# An antibody Fv against polyhydroxyalkanoic acid synthase

The target is a polyhydroxyalkanoic acid synthase from Alphaproteobacteria, possibly a single domain of it.

Target sequence: MAKPLVVVIPHQLGLAEAHRRLDGGIGEAKALLQKAGLSMADASWEGERLSFVVGALNQKVDGHIDVAEDTVRVEVNLPRILSLFASKVQQVIGHNGTKLLTKK

Starting heavy and light variable domains: VH: EVQLVQSGAEVKKPGSSVKVSCKASGGTFRKSYINWVRQAPGQGLEWMGGIFLTDGGTNYAQKFQGRVTITADESTSTAYMELSSLRSEDTAVYFCARLDADGPIGKIIWGQGTMVTVSS VL: QSVLTQPPSASGTPGLRVTISCSGSSSNIGANTVNWYQHLPGTAPKLLIHSDYIRASGVPDRFSGSKSGTSASLAISGLQSEDEADYYCAAYDNSLDATVFGGGTKLTVL

The target site comprises a stretch from Ala36 to Ser39, a strand–loop–strand turn from Gly55 to Lys60, and a helical face from Arg80 to Lys88. Numbering is sequential along each chain and follows no antibody scheme.

No binder here was made or tested; all structures and binding effects are predictions. Each trial applies swaps to the working design, the best so far, and is compared with it.

## The turn around target Leu57 and Asn58

In trial 1, light-chain p.Asn32Gln is predicted to preserve affinity. The longer CDR-L1 amide keeps the hydrogen bond to the backbone of target Lys60 but gives up packing against Gln59. Nearby contacts shift in both directions, and the starting design is retained.

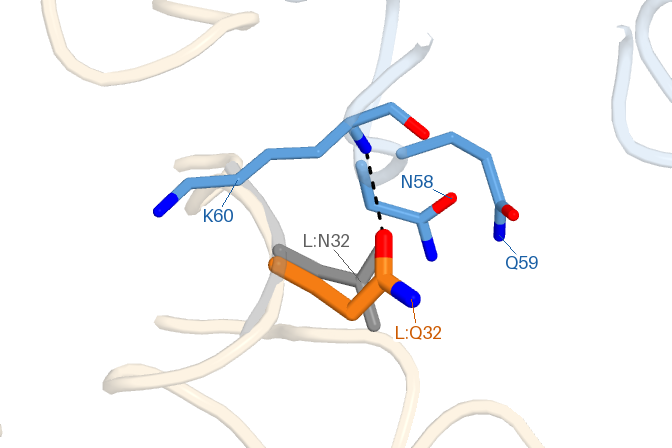
Light-chain p.Asn32Gln beside target Asn58, Gln59 and Lys60, with the old side chain gray, the new one orange and target residues blue. In every panel, a dashed line is a polar contact in that particular model; the discussion ignores those that don't recur across predictions.

Trial 2 combines heavy-chain p.Leu99Tyr with light-chain p.Ser51Arg, and the modelled variant looks like a far worse binder. Originally, Leu99 in CDR-H3 lies against target Leu57 and Ile81, while Ser51 in CDR-L2 hydrogen-bonds to the backbone of target Gly37 and Leu57. The variant cannot be placed reliably. Both replacements are bulkier, so crowding is plausible, but neither can be blamed individually.

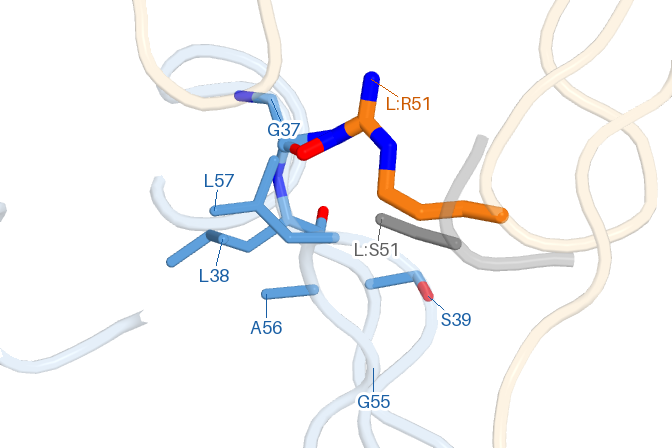
Light-chain p.Ser51Arg with target Gly37 to Ser39 and Gly55 to Leu57.

Trial 3 introduces heavy-chain p.Lys31Arg and light-chain p.Asn35Gly, giving a weaker predicted binder. Position 31 in CDR-H1 stays peripheral, near target Leu84. Asn35 in CDR-L1 rests against target Leu57 and Asn58, whereas glycine only grazes Asn58. Heavy-chain Ile105 and light-chain Thr33 and His50 also lose contacts with Leu57, suggesting a loosened hold on that leucine.

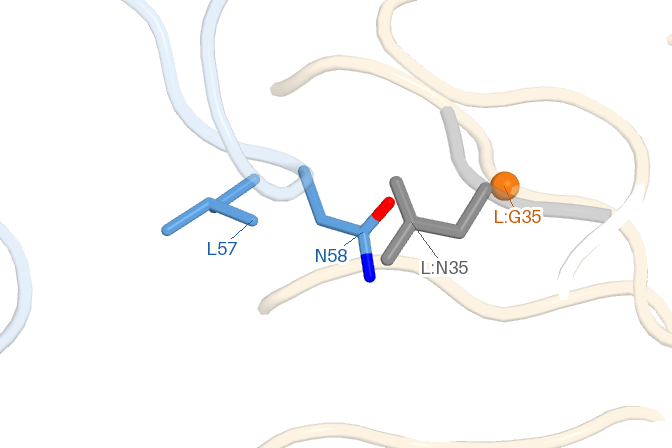
Light-chain p.Asn35Gly with target Leu57 and Asn58.

In trial 4, light-chain p.Asn32Gln with light-chain p.Ala91Val is likely an improvement, according to the models. Gln32 keeps both of asparagine's contacts, with target Gln59 and Lys60. Val91 in CDR-L3, like alanine, only skims target Asn58. Because the glutamine alone was neutral, valine probably contributes, alone or in combination, although the contacts do not show how. Both swaps enter the working design.

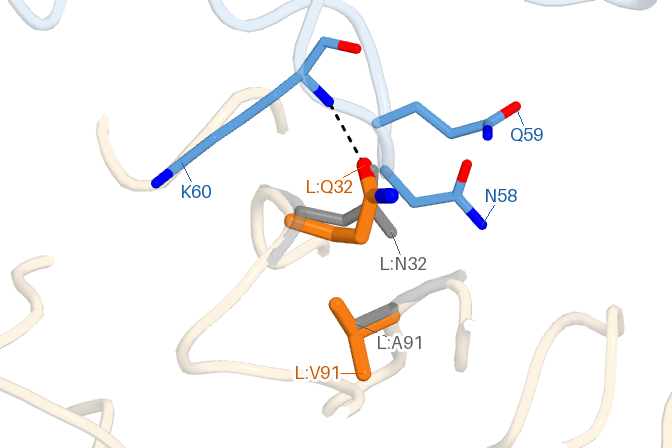
Light-chain p.Asn32Gln and p.Ala91Val with target Asn58, Gln59 and Lys60.

## The helical face and the cleft beside it

In trial 5, heavy-chain p.Gly103Trp with light-chain p.Thr99Pro is predicted to enhance affinity. Gly103 in CDR-H3 offers only a backbone hydrogen bond to target Lys88; tryptophan instead lays its ring against Ala36, Phe85 and Lys88. Proline in CDR-L3 forfeits threonine's hydrogen bond to target Asn58, and heavy-chain Ala101 loses its bond to Lys88. Added nonpolar burial or a stiffer loop could outweigh these losses, but the swaps are not separated. Both are carried forward.

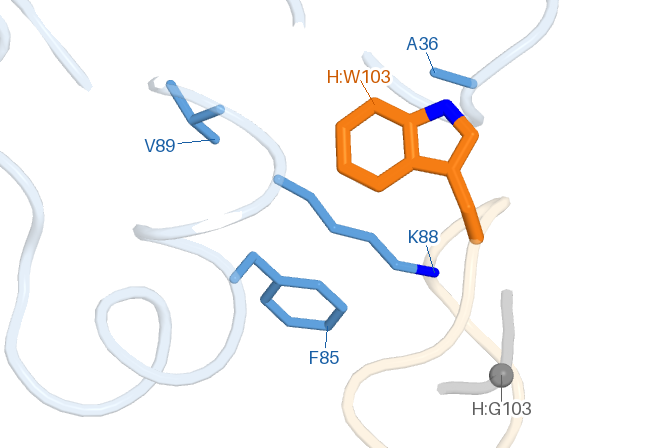
Heavy-chain p.Gly103Trp with target Ala36, Phe85, Lys88 and Val89, the old binder overlaid on the new pose.

Trial 6 pairs heavy-chain p.Phe52Met with light-chain p.Ser51Arg, and the result looks like a much worse binder in the models. Methionine in CDR-H2 keeps phenylalanine's contact with target Arg80 but trades Ile81 for Leu84. Arg51 reaches the backbone of target Gly37 and Leu38 while losing serine's bonds to Leu57. Light-chain Asn35 and His50 also leave Leu57, as though the long side chain pushes the turn away.

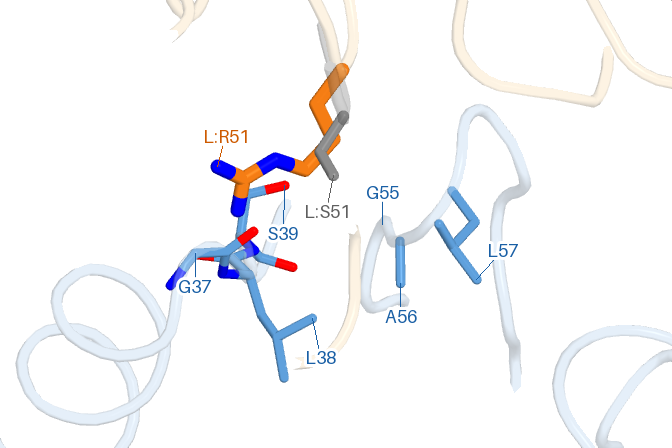
Light-chain p.Ser51Arg with target Gly37, Leu38, Ala56 and Leu57.

The trial 7 variant carries heavy-chain p.Asp55Ser and light-chain p.Ser51Leu, and is predicted to be by far the weaker binder. Ser55 in CDR-H2 loses aspartate's faint contact with target Arg80. Leu51 touches target Gly37 and Leu38 but makes none of serine's hydrogen bonds, and Asn35 and His50 again disengage from Leu57. The recurring pattern suggests that position 51 has little room.

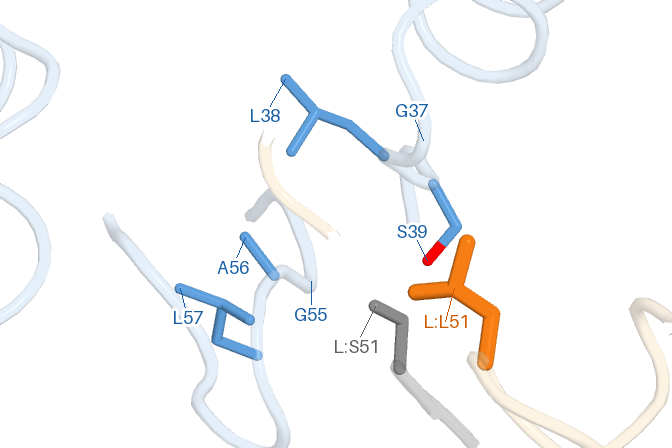
Light-chain p.Ser51Leu with target Gly37, Leu38, Ala56 and Leu57.

In trial 8, heavy-chain p.Pro104Ser with light-chain p.Asn35Asp is likely a setback for predicted binding. Pro104 in CDR-H3 sits against target Ala36, whereas serine only brushes Lys88. Asp35 keeps asparagine's contacts with target Leu57 and Asn58. The cost could come from a more flexible heavy-chain loop or from placing a charge beside uncharged residues.

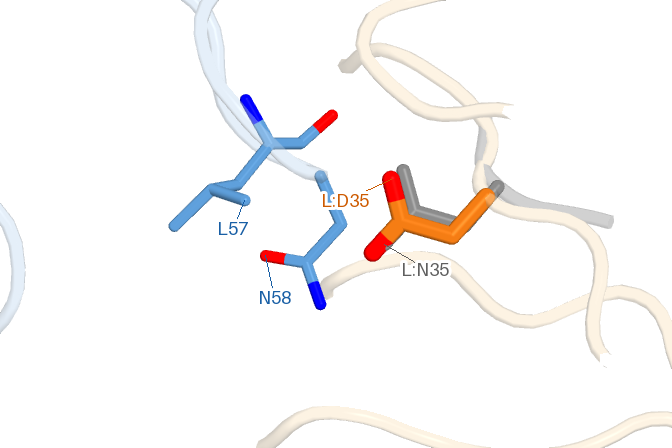
Light-chain p.Asn35Asp with target Leu57 and Asn58.

In trial 9, heavy-chain p.Ile105Thr with light-chain p.Tyr53Asn is predicted to reduce affinity sharply. Ile105 in CDR-H3 nestles among target Gly37, Leu38, Ala56 and Phe85 and shares a backbone hydrogen bond with Ala36. The smaller, polar threonine reaches only Leu57, probably leaving this nonpolar cleft underfilled. In CDR-L2, asparagine retains little of tyrosine's contact with target Ser39.

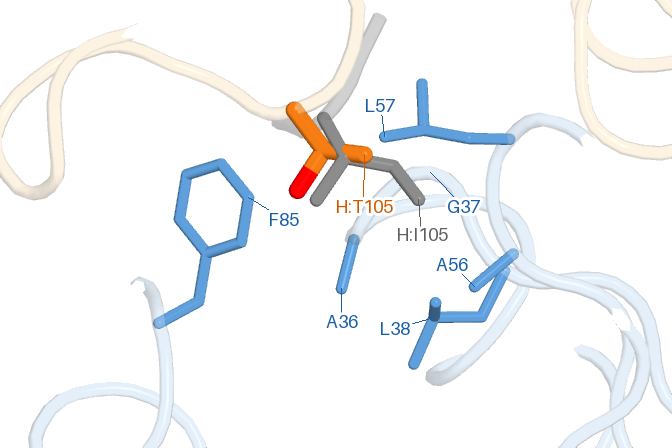
Heavy-chain p.Ile105Thr with target Ala36, Gly37, Leu38, Ala56, Leu57 and Phe85.

Trial 10 makes heavy-chain p.Gly57Leu and p.Leu99Gly, and the modelled variant looks like a far worse binder. Position 57 in CDR-H2 stays at the fringe, near target Arg80. Leu99 bridges target Leu57, Ile81 and Leu84, while glycine makes no lasting contact. Together with trial 2, this suggests a hydrophobic space suited to a medium-sized side chain, although neither trial isolates the position.

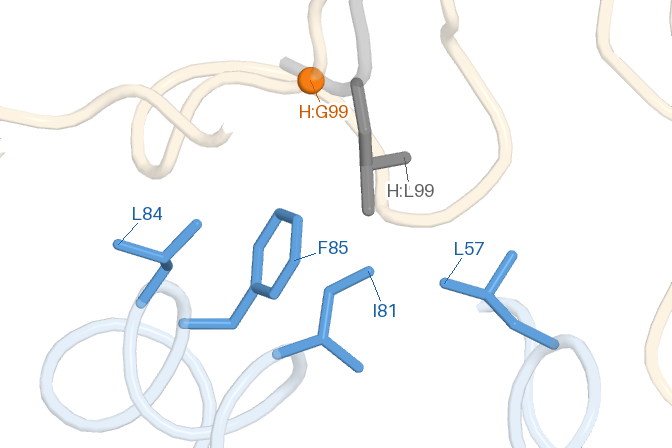
Heavy-chain p.Leu99Gly with target Leu57, Ile81, Leu84 and Phe85.

## The strand edges and the rim of the site

The trial 11 variant has heavy-chain p.Tyr33Met and light-chain p.Thr33Trp, and is much the weaker binder by prediction. Tyr33 in CDR-H1 originally covers target Ile81. Thr33 in CDR-L1 fits against target Gly55 and Gln59 and hydrogen-bonds to the backbone of Leu57 and Gln59. No dependable arrangement emerges for the variant, possibly because tryptophan cannot occupy the space of a small hydroxyl side chain.

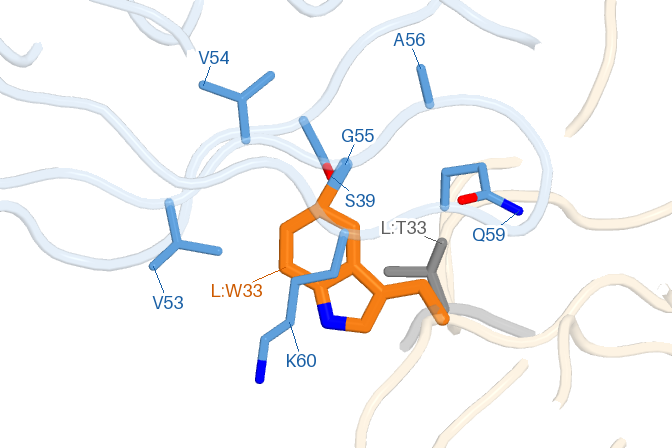
Light-chain p.Thr33Trp with target Ser39, Val53 to Ala56, Gln59 and Lys60.

In trial 12, heavy-chain p.Gly57Ser is likely a wash in the models. Serine turns glycine's marginal contact with target Arg80 into a hydrogen bond. At the rim, such a bond may merely replace one with water. The swap is not kept.

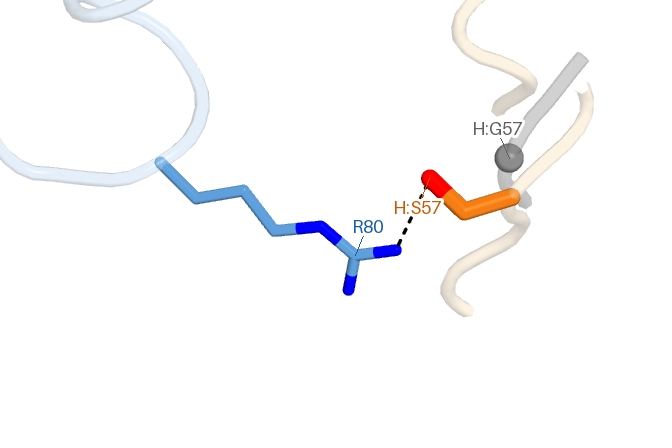
Heavy-chain p.Gly57Ser with target Arg80.

In trial 13, light-chain p.Gln32Asp with light-chain p.Tyr53Asn is predicted to reduce affinity. Asp32 preserves glutamine's contacts with target Gln59 and the Lys60 backbone, without gaining a salt bridge. Asn53 again draws back from target Ser39, and light-chain Thr33 loses packing against Gln59. Trial 9 shares p.Tyr53Asn but fares much worse, suggesting that its isoleucine swap carries a cost of its own.

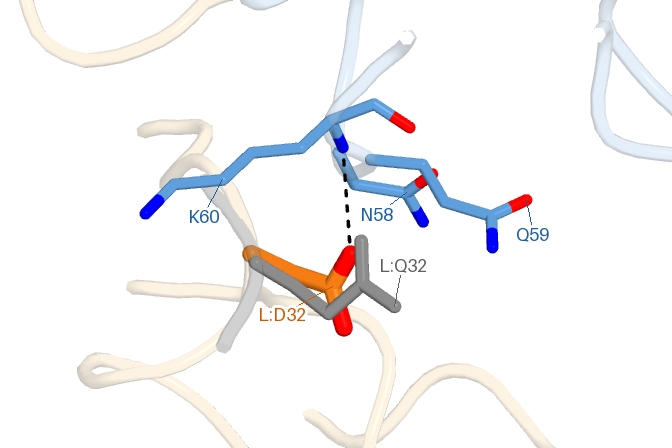
Light-chain p.Gln32Asp with target Asn58, Gln59 and Lys60.

Trial 14 combines light-chain p.Ala31Gly and p.Asn35Ser, and the modelled variant looks like a worse binder. Position 31 in CDR-L1 hardly meets target Lys60 in either form. Ser35 gains a hydrogen bond to the backbone of target Leu57 but loses asparagine's packing against Leu57 and Asn58. Glycine, aspartate and serine here all accompany setbacks, consistent with a preference for the neutral amide, though each came with another swap.

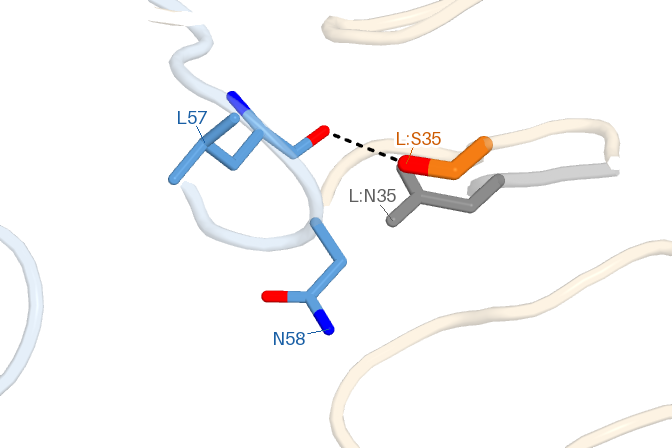
Light-chain p.Asn35Ser with target Leu57 and Asn58.

The trial 15 variant carries light-chain p.Ile54Gly alone and is the stronger predicted binder. Ile54 in CDR-L2 leans on target Gly37, Leu38 and Ser39, whereas glycine only grazes Gly37. Meanwhile, light-chain Ser51 gains contact with target Leu38, and heavy-chain Ala101 recovers its backbone bond to Lys88. Removing the branched side chain may let the interface settle more closely. The swap joins the working design.

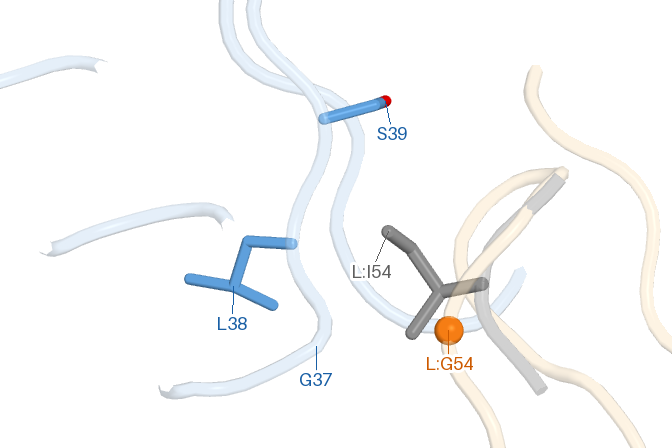
Light-chain p.Ile54Gly with target Gly37, Leu38 and Ser39.

In trial 16, light-chain p.Ser51Gly with p.Val91Thr is likely a setback in the models. Gly51 still forms backbone hydrogen bonds, to target Ser39 and Leu57, but lacks serine's side-chain bond to Leu57 and its packing against Leu38 and Ala56. Thr91, like valine, only skims target Asn58. Smallness alone may be insufficient at position 51, although the polar swap at 91 could also contribute.

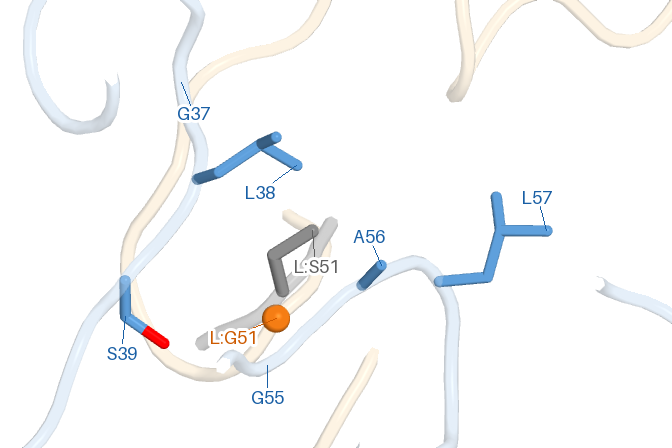
Light-chain p.Ser51Gly with target Leu38, Ser39, Ala56 and Leu57.

In trial 17, heavy-chain p.Tyr33Met with p.Asp100Asn is predicted to reduce affinity. Methionine still contacts target Ile81, position 100 in CDR-H3 stays marginal to Leu84 and Phe85, and heavy-chain Ala101 loses its bond to Lys88. These modest changes explain the result only partly. Since Met33 permits a defined complex here, light-chain Trp33 is the likelier cause of the disruption in trial 11.

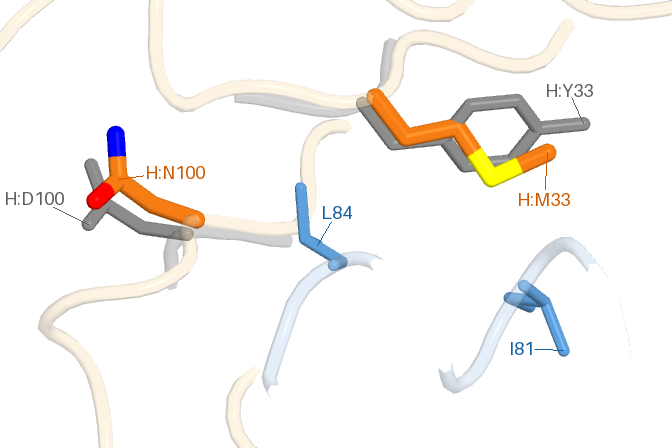
Heavy-chain p.Tyr33Met and p.Asp100Asn with target Ile81 and Leu84.

## The complete interface

The best design comes from trial 15 and carries heavy-chain p.Gly103Trp with light-chain p.Asn32Gln, p.Ile54Gly, p.Ala91Val and p.Thr99Pro. It is predicted to bind far better than the start, with a confidently modelled interface.

Final sequences: VH: EVQLVQSGAEVKKPGSSVKVSCKASGGTFRKSYINWVRQAPGQGLEWMGGIFLTDGGTNYAQKFQGRVTITADESTSTAYMELSSLRSEDTAVYFCARLDADWPIGKIIWGQGTMVTVSS VL: QSVLTQPPSASGTPGLRVTISCSGSSSNIGAQTVNWYQHLPGTAPKLLIHSDYGRASGVPDRFSGSKSGTSASLAISGLQSEDEADYYCAVYDNSLDAPVFGGGTKLTVL

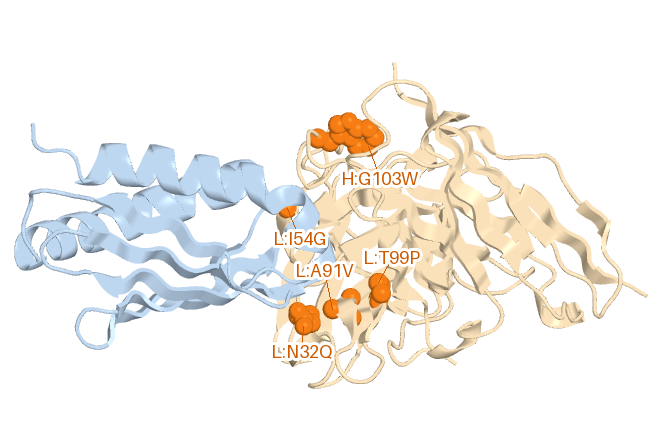
The final complex, with the target pale blue, the binder pale orange and side chains that differ from the start as orange spheres.

The predictions favor a close, polar fit to the target's Gly55–Lys60 turn. Light-chain Thr33 and Ser51 supply small hydroxyls that bond to its backbone, supported by neutral amides at 32 and 35 and by His50 and Tyr92. Glycine is preferred over isoleucine at light-chain 54. Valine at 91 and proline at 99 belong to favorable pairs, for reasons the contacts leave unclear.

Around target Leu38, Leu57 and the helix, the predictions favor hydrophobic heavy-chain residues: aliphatic Leu99 and Ile105, and aromatic Tyr33 and Phe52 against Ile81. Heavy-chain Asp55 forms a salt bridge with target Arg80, and the backbones of Ala101 and Trp103 bond to Lys88. The tryptophan's ring packing does not persist in the final model, so its role is less certain.

The swaps to avoid, mostly inferred from paired changes, add bulk at light-chain 33 or 51, strip the serine at 51, replace light-chain Asn35 or Tyr53, or shrink heavy-chain Leu99 or Ile105. Extra contacts at the rim do not by themselves improve predicted binding.